# Nanobody variants against a Nif11 domain-containing protein

Target, a Nif11 domain-containing protein from Desulfovibrionaceae: MSIDDALAYMKRMREDPAFRTQVQALHDGDDQDAAWAFVKEQGYEFNFSEFLQAQQEDMESLTLATPQ

Starting nanobody, numbered sequentially along the chain: QVQLVESGGGVVQPGRSLRLSCAASGSSFIIYVMGWYRQAPGKQRELVASIIVAFGSTNYADSVKGRFTISRDNSKNTMYLQMNSLKPEDTAVYYCYASASSSSELSFLLPEDYWGQGTQVTVSS

All structures and binding outcomes here are computed predictions, and none has been tested by experiment.

## 1. S50R and L106M

With S50R in CDR2 and L106M in CDR3, predicted affinity is lower than for the starting design. Ser50 hydrogen-bonds to target Gln56 and lies against Met59, whereas the longer arginine reaches the target's Gln55 backbone and Leu62. Met106 gains contact with target Trp36. The binder shifts, and its Val33 and Tyr37 lose interactions with Met59, which may outweigh that gain.

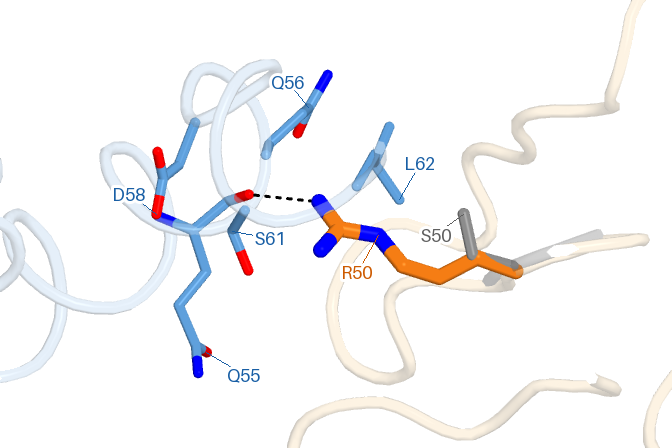
S50R near target Gln55, Gln56 and Leu62, with the old binder superposed on the new pose, the old side chain gray, the new one orange and target residues blue. Only one of the repeated predictions is pictured each time, with dashes for its possible hydrogen bonds; a bond that most other predictions lack is treated as absent in the text.

## 2. G35Q and L110I

Combining G35Q in CDR1 with L110I in CDR3 gives a much poorer predicted binder. Gly35 originally sits at the edge of target Met59, and Leu110 rests on target Val23, Gln24 and His27. The variant cannot be placed reliably, so its contacts are unknown. Crowding at position 35 or the altered branching at 110 could be responsible.

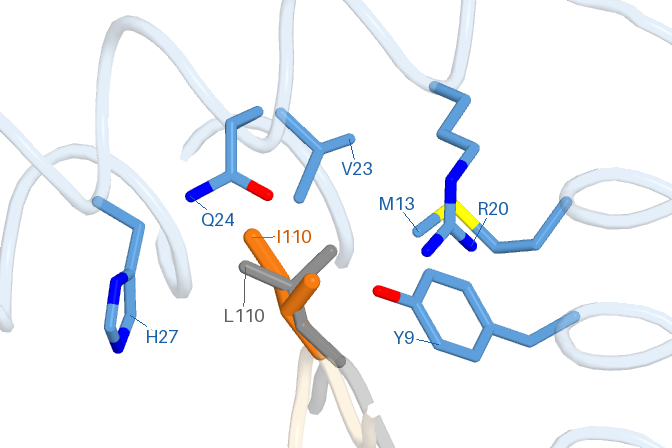
L110I near target Val23, Gln24 and His27.

## 3. V33M

The CDR1 mutation V33M lowers predicted affinity. Methionine meets the same target residues as valine: Gln55, Gln56 and Met59. Elsewhere, small packing gains accompany the loss of a hydrogen bond from binder Arg45 to the target's Ala65 backbone. The contacts give no clear explanation, though the longer, more flexible side chain finds no new partner.

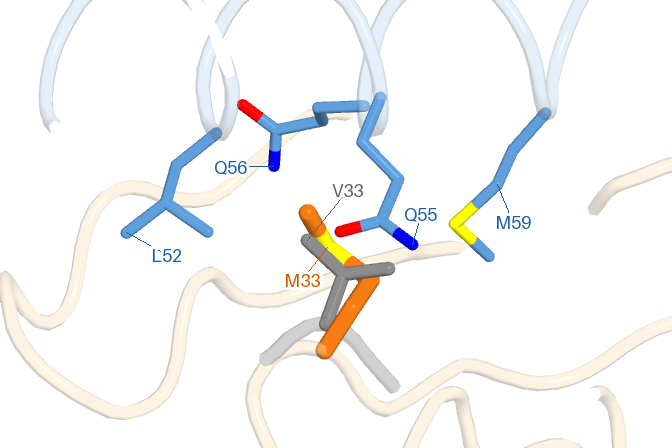
V33M beside target Gln55, Gln56 and Met59.

## 4. G35L and S107T

Predicted affinity is far lower with G35L and the CDR3 mutation S107T. Leucine adds bulk where glycine only grazes target Met59, and threonine adds a methyl group to a serine that hydrogen-bonds to target His27. No dependable binding arrangement emerges, and the two effects cannot be separated. The starting design remains the best so far.

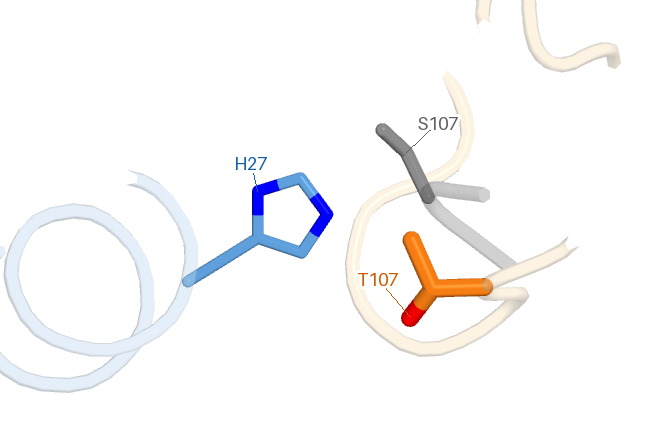
S107T beside target His27.

## 5. A54E and F55Y

The CDR2 pair A54E and F55Y yields a better predicted binder, and both mutations are kept. Glu54, like the alanine, stays peripheral to the target. Tyr55 retains the phenylalanine's contact with target Leu52, though not with Ser49 in this model.

The gains lie elsewhere: binder Tyr32 reaches target Phe51, Arg45 forms a backbone hydrogen bond with target Thr63, and the Pro111 backbone bonds to target Arg20. A subtle reseating of the binder may explain the result.

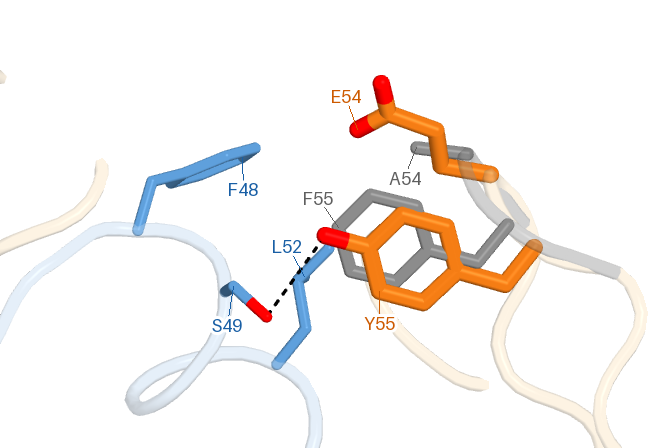
F55Y and A54E near target Phe48, Ser49 and Leu52.

## 6. S57T and S107G

Adding S57T in CDR2 and S107G raises predicted affinity, making this variant the best design so far. Thr57 preserves the backbone hydrogen bond to target Gln56. Gly107 gives up the serine's bond to target His27, but binder Ser104 takes over that role. Glycine may let the loop settle more comfortably, although neither mutation is tested alone. The improvement comes even though binder Leu109 loses some packing and Arg45 loses its bond to target Thr63.

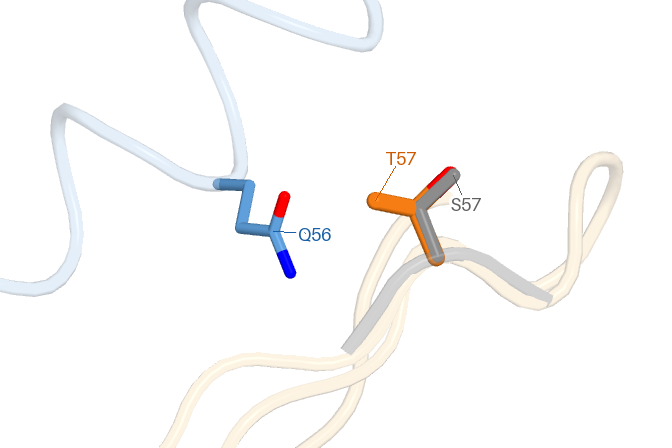
S57T beside target Gln56.

## 7. S50R and G107R

The variant carrying S50R and G107R is a far poorer predicted binder than the best design so far. Large, positively charged side chains replace the serine next to target Gln56 and Met59 and the glycine near target His27. The resulting placement is too uncertain to assign contacts, but either site may lack room for arginine.

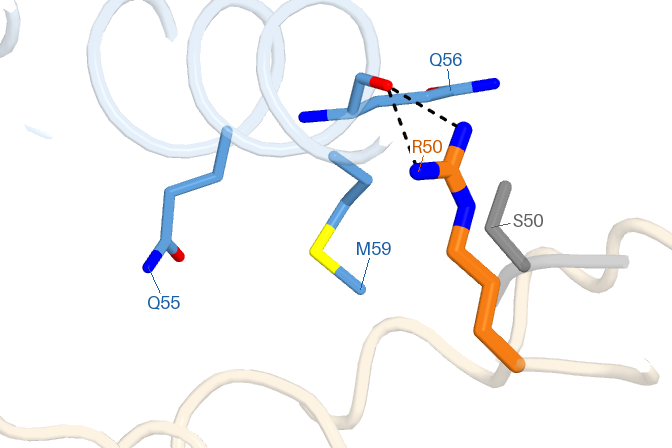
S50R near target Gln55, Gln56 and Met59.

## 8. G35V and L109F

G35V together with L109F in CDR3 lowers predicted affinity sharply. Phe109 keeps the leucine's backbone bond to target Tyr9 and its packing on Ala35 and Trp36, and adds packing on Tyr9, Val23, Val39 and Phe46. Val35 now presses on target Met59, while binder Val33 and Ser50 lose touch with it. A side chain at position 35 may therefore displace its neighbors, though strain from the larger Phe109 is also possible.

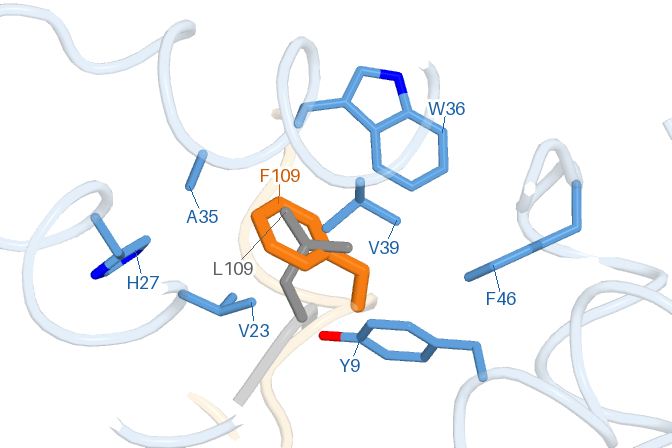
L109F among target Tyr9, Val23, Ala35, Trp36, Val39 and Phe46.

## 9. Y32Q and Y55L

Y32Q in CDR1, paired with Y55L, makes a much poorer predicted binder. Tyr32 lies against target Phe48, Phe51 and Leu52. Glutamine keeps Leu52 and hydrogen-bonds to target Gln55, but leaves both phenylalanines. Leu55 likewise retains Leu52, and the binder's Glu105 backbone loses its bond to target His27. A new polar contact seems a poor exchange for aromatic packing on this greasy patch, although either mutation could contribute.

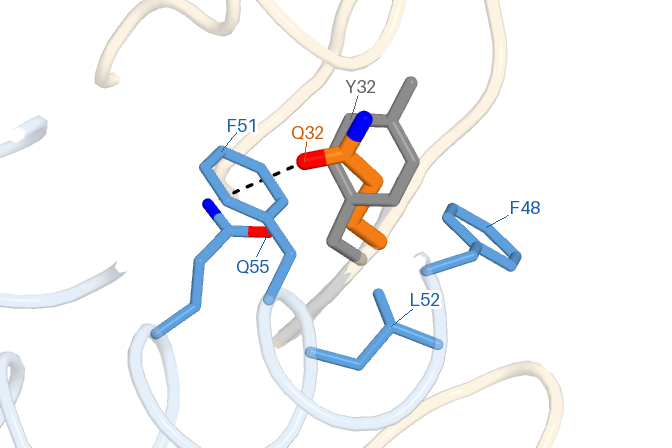
Y32Q near target Phe48, Phe51, Leu52 and Gln55.

## 10. P111W

Predicted affinity is higher with the single CDR3 mutation P111W, which is carried forward. Proline packs only against target Phe51. Tryptophan retains that contact and the backbone bond to target Arg20, and extends to Tyr9, Met10, Met13 and Gln55. Its broad indole ring appears to fill a largely hydrophobic space between target helices. Binder Leu106 and Leu109 also gain packing on target Trp36 and Tyr9, respectively.

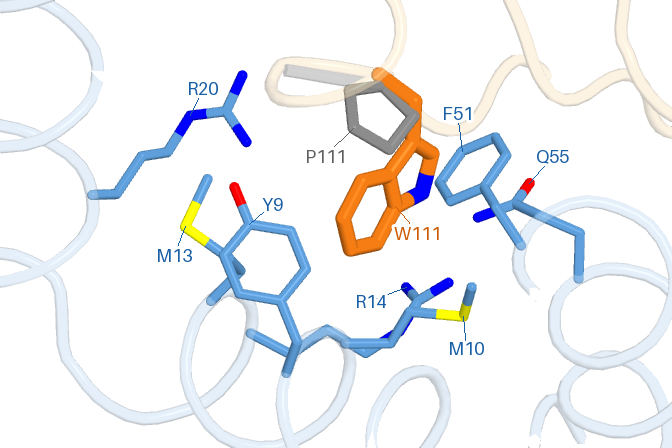
P111W among target Tyr9, Met10, Met13, Arg20, Phe51 and Gln55.

## 11. L110F

L110F gives a poorer predicted binder than the best design so far. Phenylalanine keeps the backbone bond to target Arg20 and the contacts with Gln24 and His27, but loses Val23. The salt bridge from binder Glu112 to Arg20 also disappears. Leucine's shape seems to suit this helix face better than a rigid ring does.

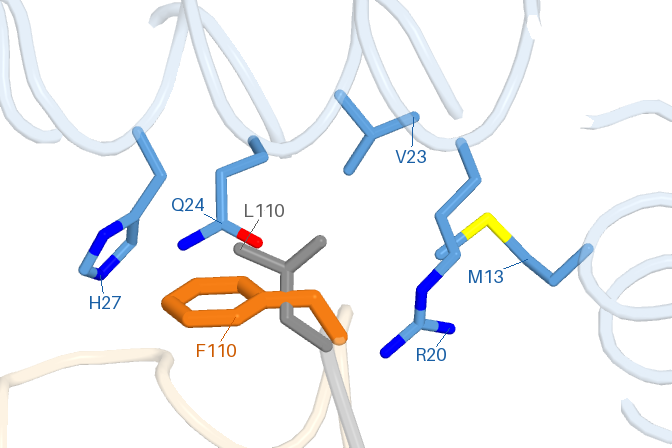
L110F near target Arg20, Val23, Gln24 and His27.

## 12. S50V and D113Y

With S50V and the CDR3 mutation D113Y, predicted affinity is lower. Valine touches target Gln56 but cannot make the serine's side-chain hydrogen bond, and it loses Met59. Tyr113 trades the aspartate's salt bridge with target Arg14 for a hydrogen bond to Asp58 and packing on Gln55, Met59 and Leu62. Framework Tyr37 of the binder loses its hold on Met59, so the new contacts may come at the expense of established ones.

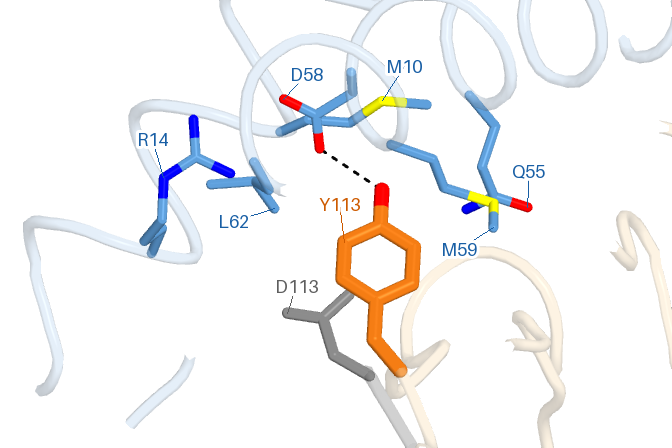
D113Y near target Arg14, Gln55, Asp58, Met59 and Leu62.

## 13. I51L

The CDR2 mutation I51L leaves predicted affinity essentially unchanged, and Ile51 stays. Both side chains make only marginal contact with target Gln56, consistent with a conservative exchange at a position that contributes little to the interface.

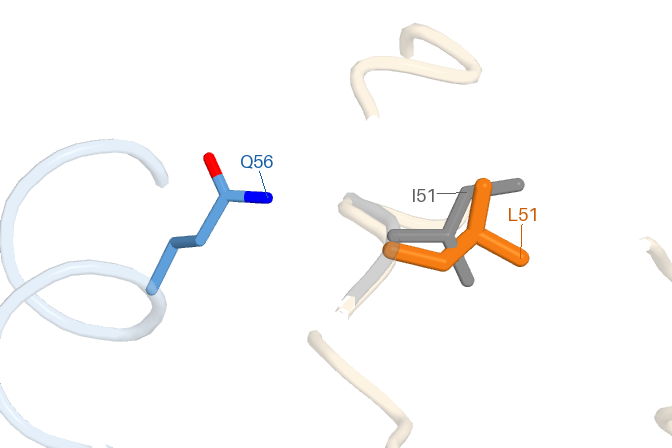
I51L near target Gln56.

## 14. S99T and W111P

S99T in CDR3, combined with the reversion W111P, produces a far poorer predicted binder. Thr99 keeps the serine's hydrogen bond to target Gln55 and adds packing there. Proline at 111 gives up target Tyr9, Met10, Met13 and Gln55, and the contacts that binder Leu106 and Leu109 gained in variant 10 vanish. Since tryptophan helps on its own, its removal probably explains much of the drop, though Thr99 may add to it.

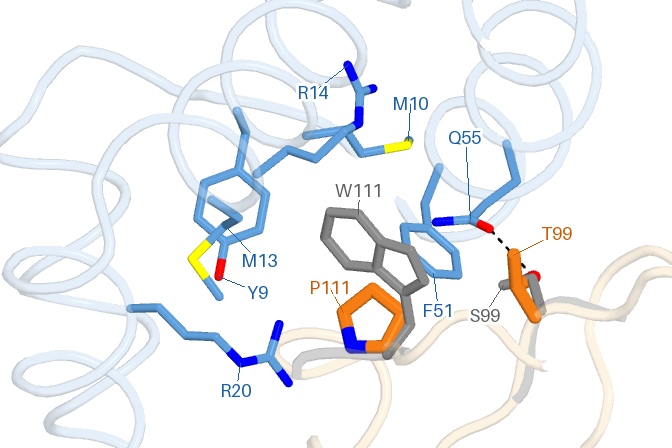
W111P and S99T near target Tyr9, Met10, Met13, Phe51 and Gln55.

## 15. G35P and L110M

Predicted affinity is much lower for G35P with L110M. Pro35 contacts target Met59, but proline can distort a β-strand. Met110 keeps the leucine's packing partners and adds target Met13 and Arg20, while losing the backbone bond to Arg20. Binder Ser104 also lets go of target His27. Every replacement of Gly35 accompanies a large drop, suggesting a need for glycine, although each comes with a second mutation.

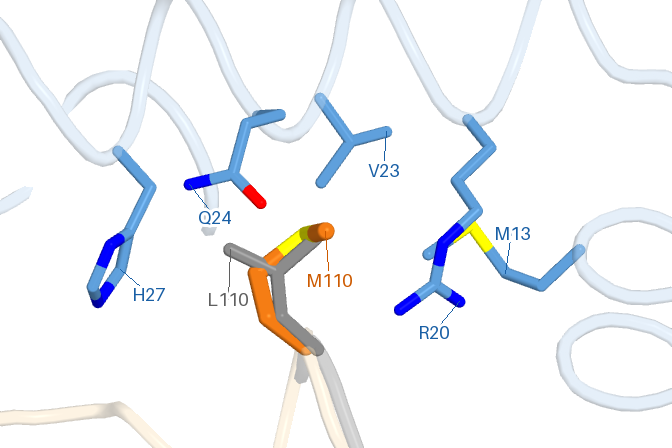
L110M near target Met13, Arg20, Val23, Gln24 and His27.

## 16. N59Y

With N59Y in CDR2, predicted affinity is about the same, and the mutation is not kept. The binder's Asn59 only brushes target Gln56, whereas tyrosine reaches far enough to hydrogen-bond to target Glu60. That bond is probably exposed, where competition from water would limit its value.

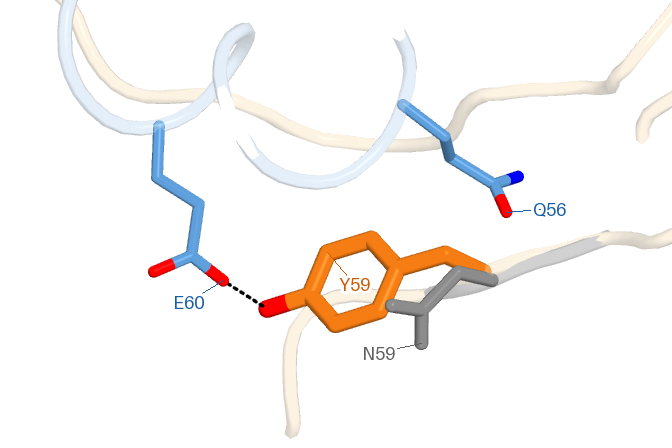
N59Y near target Gln56 and Glu60.

## The final design and what the predictions favor

The best design overall is variant 10, which carries A54E, F55Y, S57T, S107G and P111W. It is a far better predicted binder than the starting design, and its interface is modelled with confidence.

Final sequence: QVQLVESGGGVVQPGRSLRLSCAASGSSFIIYVMGWYRQAPGKQRELVASIIVEYGTTNYADSVKGRFTISRDNSKNTMYLQMNSLKPEDTAVYYCYASASSSSELGFLLWEDYWGQGTQVTVSS

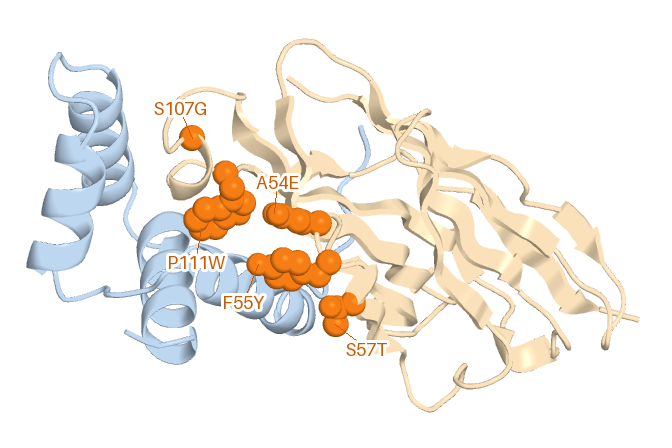
The final complex, with the target pale blue, the binder pale orange and side chains that differ from the start as orange spheres.

The predictions favor a CDR3 that lays hydrophobic side chains against the target's helices. The clearest preferences, each isolated by a single mutation, are tryptophan over proline at 111, facing target Tyr9, Met10, Met13 and Phe51, and leucine over phenylalanine at 110, facing Val23, Gln24 and His27. Binder Leu109 sits against target Tyr9 and Trp36, while the aromatic Tyr32 and Phe108 cover target Phe48 and Phe51, and Tyr55 rests on Leu52.

Around target Gln56 and Met59, the predictions favor compact binder residues: Val33 and, on the weaker evidence of paired mutations, Gly35 and a hydrogen-bonding Ser50. These may leave room for binder Tyr37 and Tyr97 to hold target Met59 and Leu62. Polar anchors complete the modelled interface, with binder Ser99 bonding to target Gln55, Ser104 to His27, and the acidic Glu112 and Asp113 pairing with Arg20 and Arg14.

The changes to avoid, by these predictions, are added bulk at binder positions 33, 35, 50 or 107, loss of the rings at 32, 55 or 111, and new contacts that displace existing hydrogen bonds or salt bridges. The exchanges tried at 51 and 59 make little predicted difference.